Side-chain recognition between a minibinder and a DUF3067 protein

The surface covered by the binder lay on a DUF3067 family protein from Trebouxiophyceae, possibly one domain of a longer chain. It comprised a helical face mixing small, aromatic and acidic side chains, an adjacent strand, and the loops around them.

Target sequence: MEKARLRLSRTFETPSISGQELRDLIVEKWGRSYDTRLHKRGQRMYLQIMWKFLEQRSFHLNENEYQAQLDAVAEYLTLWRVGPTVRAAIRSAPPRGPGYTGGGGARAVSIPLDVQVDGARSGEWDSF

Starting sequence of the 63-residue binder: MEYILFPISRRGNYLYPRRPSPREVREIKRRGVRRRYSNATAYLYRDSRGNIYILIPRRRRRR

All structures and outcomes described here were computed, and none was measured. Each design was made from the best one so far, the current lead, and compared with it.

The first design combined R11S, V33I and A40M, and was predicted to be beneficial. Binder Met40 reached the target's Asn64, where alanine had made no steady contact. Binder Ser11, like the arginine before it, only grazed the target strand, and Ile33 lost valine's contact with target Phe128. Nearby, binder Arg10 moved away from the like charge of target Arg37. The added packing and reduced repulsion may both have helped, though no single swap could be credited. This became the current lead.

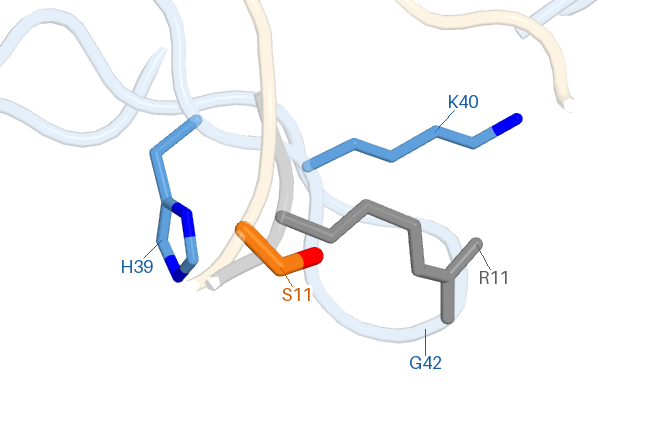
R11S near target His39, Lys40 and Gly42, with the old side chain gray, the new one orange and target residues blue. Dashes in these pictures mark polar contacts in a single prediction; the discussion ignores those that don't recur across predictions.

With I4H, L44I and I56K together, predicted binding was sharply reduced, and no reliable bound arrangement emerged. The binder's Ile4 and Ile56 had both rested against target Glu65, while Leu44 had brushed target Ala72 and Tyr76. Two nonpolar strand residues had become polar, which may have disturbed the packing, but the cause was not isolated.

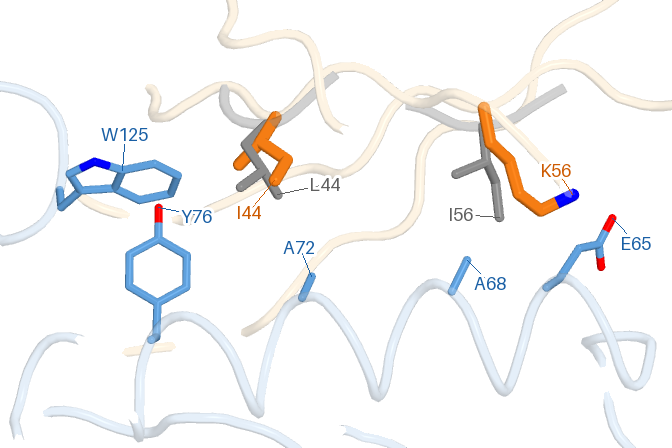
I56K and L44I, overlaid on the lead's pose, with target Glu65, Ala68, Ala72, Tyr76 and Trp125.

R35M alone was predicted to be strongly deleterious. Arg35, on the binder's second strand, had formed a salt bridge with Glu75 of the target helix. Methionine is long and flexible but uncharged, and the modelled complex became uncertain, suggesting that the charge mattered.

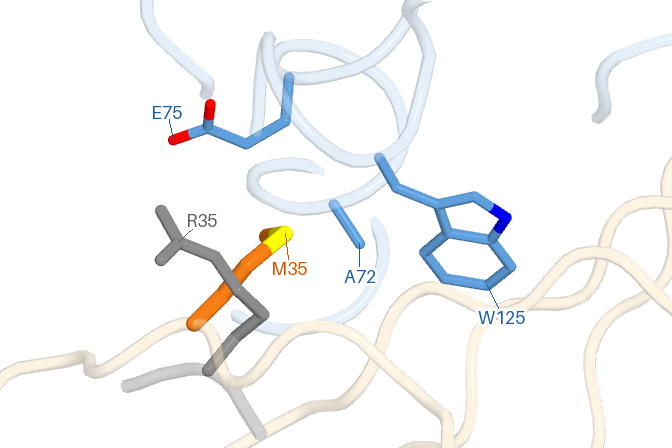
R35M with target Ala72, Glu75 and Trp125.

L15I improved predicted binding. Leucine in this binder loop had lain against target Arg37, whereas isoleucine made no steady contact. The neighboring binder Tyr14 gained a hydrogen bond to target His60 but gave up packing against Asp35, Trp51 and Lys52. These contacts did not readily explain the gain, although a side chain that branches closer to the backbone may have favored a different loop shape. The swap was carried forward.

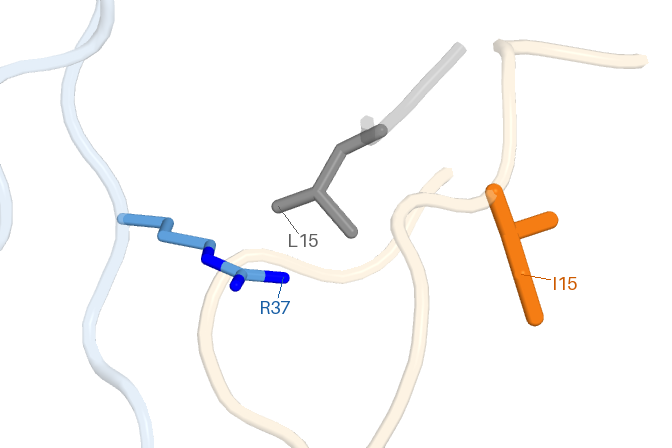
L15I beside target Arg37.

The combination of R35Y, I56M and R59I greatly reduced predicted binding and left the binder's placement unresolved. Binder Arg59 had no stable partner, and Ile56 had touched target Glu65. Tyrosine at position 35 could not supply the salt bridge to target Glu75, a plausible cause given R35M, though the other swaps may have contributed.

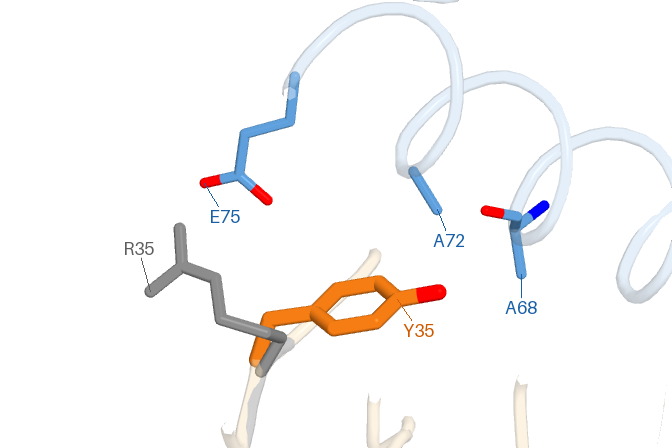
R35Y, overlaid on the lead's pose, with target Ala68, Ala72 and Glu75.

R46K was predicted to be neutral. In the current lead, this arginine of the binder's third strand lay against target Phe128, while lysine only skimmed target Trp125. Contact with the target's tail seemed to count for little here, and the lead was retained.

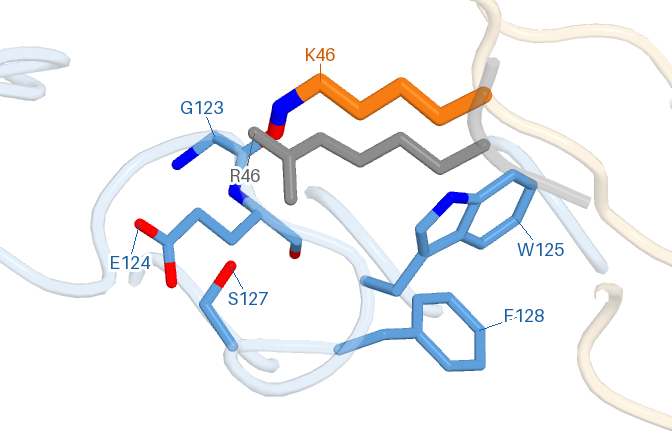
R46K with target Gly123, Glu124, Trp125, Ser127 and Phe128.

For R35S, the prediction was strongly deleterious. Serine has neither the reach nor the charge to pair with target Glu75 as arginine had, and no dependable complex was obtained. Nonpolar, aromatic and small polar replacements had now fared alike, all consistent with a need for the salt bridge.

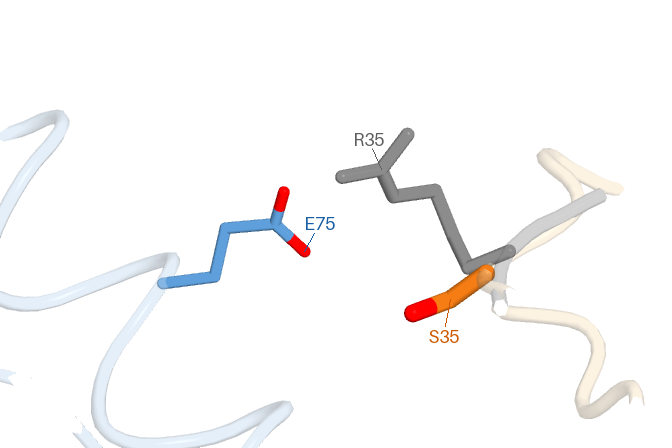
R35S, overlaid on the lead's pose, with target Glu75.

The reversion I33V left predicted binding essentially unchanged. Binder Ile33, by now resting on target Trp125, gave way to a valine with no lasting contact. The extra methyl group appeared dispensable, suggesting that the first design had owed its gain to the other swaps. Isoleucine stayed in the lead.

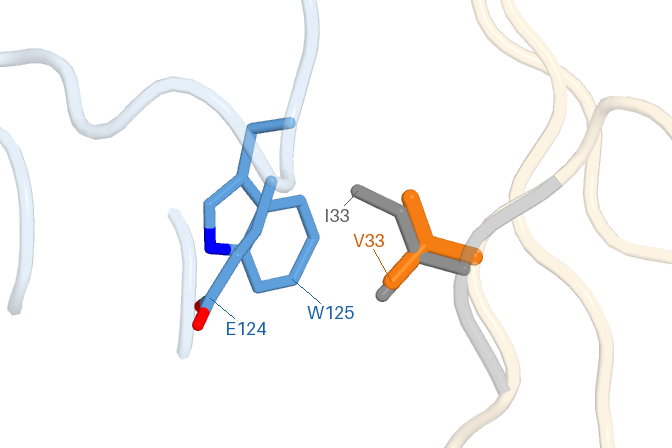
I33V with target Glu124 and Trp125.

Predicted binding was much reduced by L44N. Leucine, on the binder's third strand, had only lightly touched target Ala72 and Tyr76. Asparagine packed against Tyr76 and hydrogen-bonded to it, while binder Ser9 lost contact with target Leu38. The new bond evidently did not compensate, perhaps because an amide is costly to strip of water in nonpolar surroundings, or because leucine supported the binder's own fold.

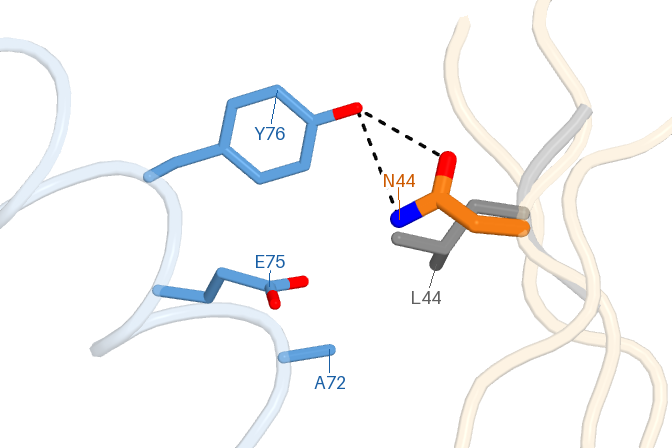
L44N with target Ala72, Glu75 and Tyr76.

R63K was neutral in the prediction and was not adopted. Neither side chain at the binder's C-terminus held a steady contact with the target, and the positive charge was conserved.

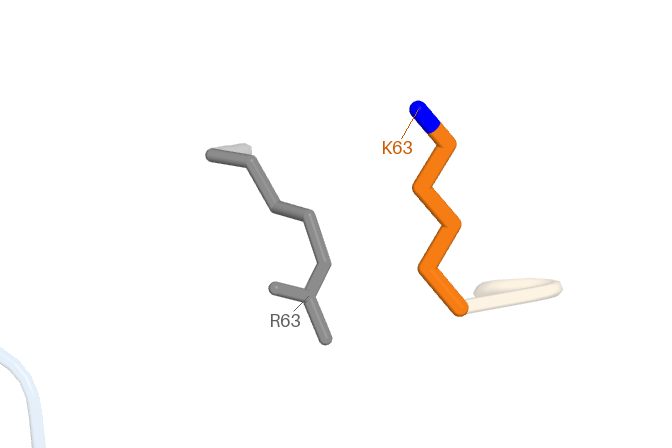
R63K, with the earlier binder overlaid on the new pose and no target residue close enough to draw.

R58L was predicted to be highly deleterious. From a binder loop, Arg58 had made a salt bridge with target Glu65 and a hydrogen bond to the backbone of target His60. Leucine's side chain can do neither, which probably explains why the binder no longer had a well-defined position.

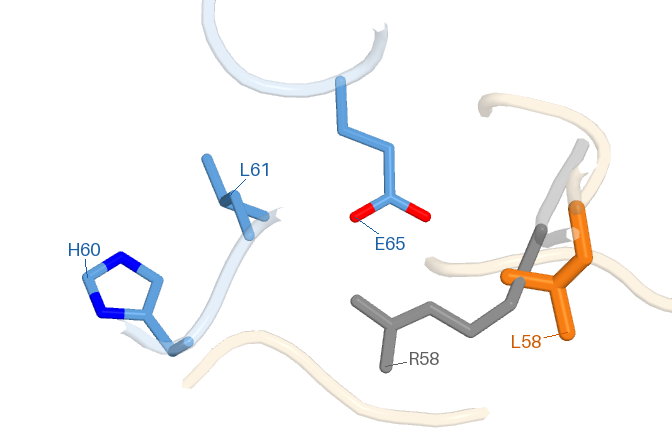
R58L, overlaid on the lead's pose, with target His60, Leu61 and Glu65.

When R10L, P57Y and R61L were made together, predicted binding was severely reduced, with no trustworthy pose. Binder Arg10 had paired its backbone with those of target Leu38 and Lys40, Pro57 had grazed target Glu65, and Arg61 had lacked a steady partner. Leucine can make the same backbone bonds, so the contacts offered no clear explanation. Altered loop shape or the loss of two positive charges remained possibilities.

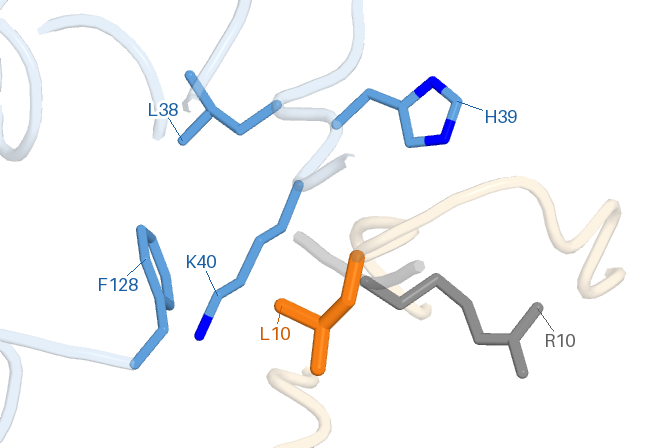
R10L, overlaid on the lead's pose, with target Leu38, His39, Lys40 and Phe128.

F6I was predicted to be beneficial. On the binder's first strand, isoleucine kept phenylalanine's contacts with target Leu61 and Gln69 and added Glu65. The backbone of binder Pro7 gained a hydrogen bond to Gln69, and binder Arg10 settled against target Arg37 and His39, although binder Tyr14 lost its bond to His60. The smaller side chain, well suited to a strand, may have allowed a closer fit to the helix. This design became the current lead.

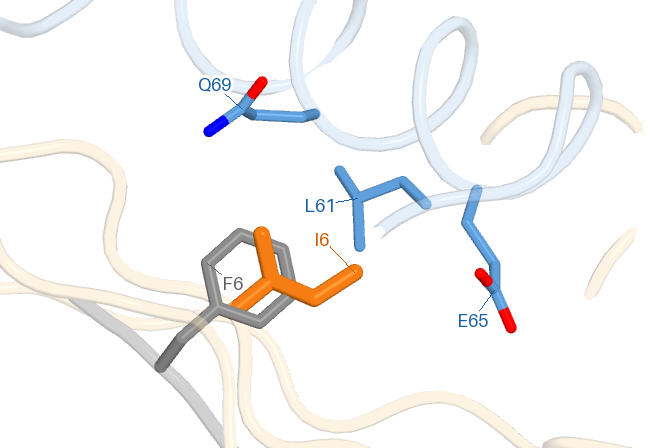
F6I with target Leu61, Glu65 and Gln69.

Together, Y14V, Y16M and Y37W reduced predicted binding by a wide margin. Binder Trp37 kept tyrosine's packing on target Ala68, Asp71, Ala72 and Glu75, including a hydrogen bond to Glu75. The binder loop, however, lost its hold. Tyr14 had hydrogen-bonded to target Asp35 and lain against Arg37, Met50 and Lys52, and Tyr16 had covered Lys52 and His60, but neither replacement made steady contact. The missing loop rings were the likelier cause, though they were not tested separately.

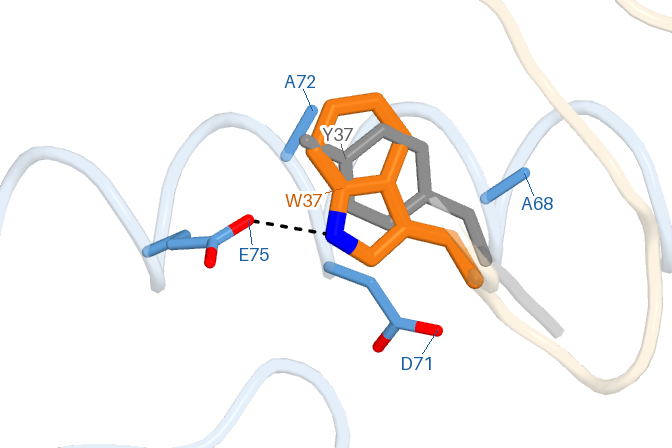
Y37W with target Ala68, Asp71, Ala72 and Glu75.

A design with P17H, Y37V and I54F was predicted to be very deleterious, and its docking was uncertain. Binder Pro17 had fitted against target His60 and Leu61, Ile54 against Ala68, and Tyr37 along the helix. Valine lacks tyrosine's broad ring and hydroxyl, phenylalanine may have crowded Ala68, and histidine may have loosened the loop. These effects could not be separated.

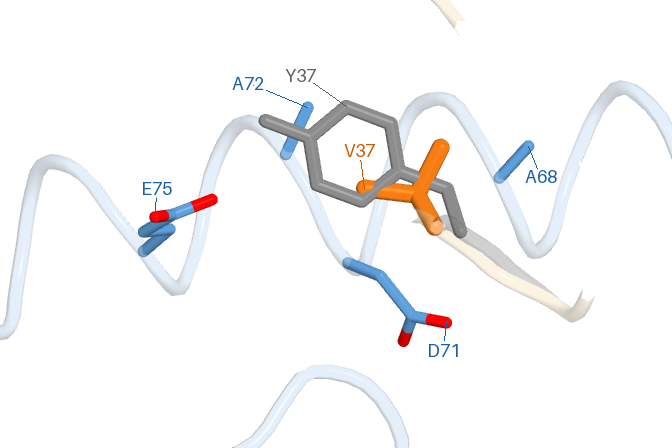
Y37V, overlaid on the lead's pose, with target Ala68, Asp71, Ala72 and Glu75.

I4A, S9Y and I54Y in combination also left predicted binding heavily reduced, without a credible bound structure. Alanine offered less surface to target Glu65 than binder Ile4 had, while tyrosines replaced smaller residues that had packed on target Leu38 and Ala68. Lost packing or crowding could each have been responsible.

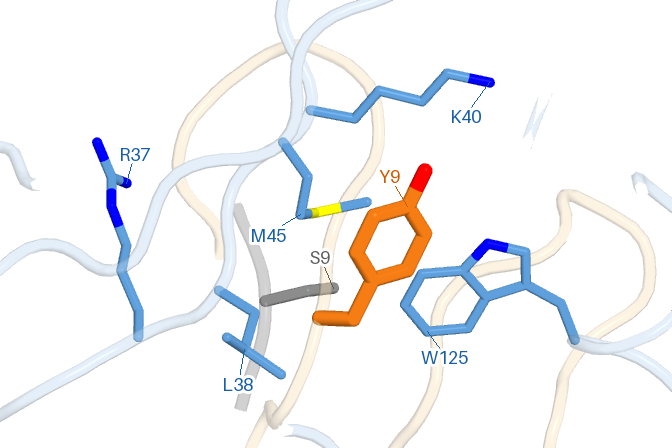
S9Y, overlaid on the lead's pose, with target Arg37, Leu38, Lys40, Met45 and Trp125.

The best design overall carried F6I, R11S, L15I, V33I and A40M. Its predicted binding was greatly improved over the start, and its interface was modelled with confidence.

Final sequence: MEYILIPISRSGNYIYPRRPSPREVREIKRRGIRRRYSNMTAYLYRDSRGNIYILIPRRRRRR

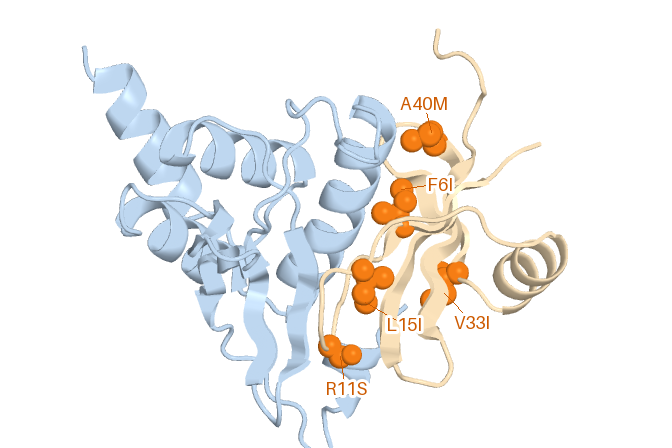
The final complex, with the target pale blue, the binder pale orange and side chains that differ from the start as orange spheres.

The predictions favored a binder that met the target helix with two arginines, Arg35 for target Glu75 and Arg58 for target Glu65 and the His60 backbone. Between them they favored aliphatic packing, with binder Ile6 against target Leu61, Glu65 and Gln69, and binder Leu44 beside target Tyr76. Isoleucine was also preferred at binder position 15, where the backbone ultimately bonded to target Arg37, while binder Ile8 and Arg10 paired their backbones with target Leu38.

Evidence from combined swaps, which was less certain, supported tyrosines at binder positions 14 and 16, an aromatic hydrogen-bond donor at 37, methionine at 40, and isoleucines at 4, 54 and 56. Positions 33, 46 and 63 tolerated conservative changes. The predictions argued most clearly against uncharged residues at 35 or 58 and a polar amide at 44, and more tentatively against aromatic bulk at 54.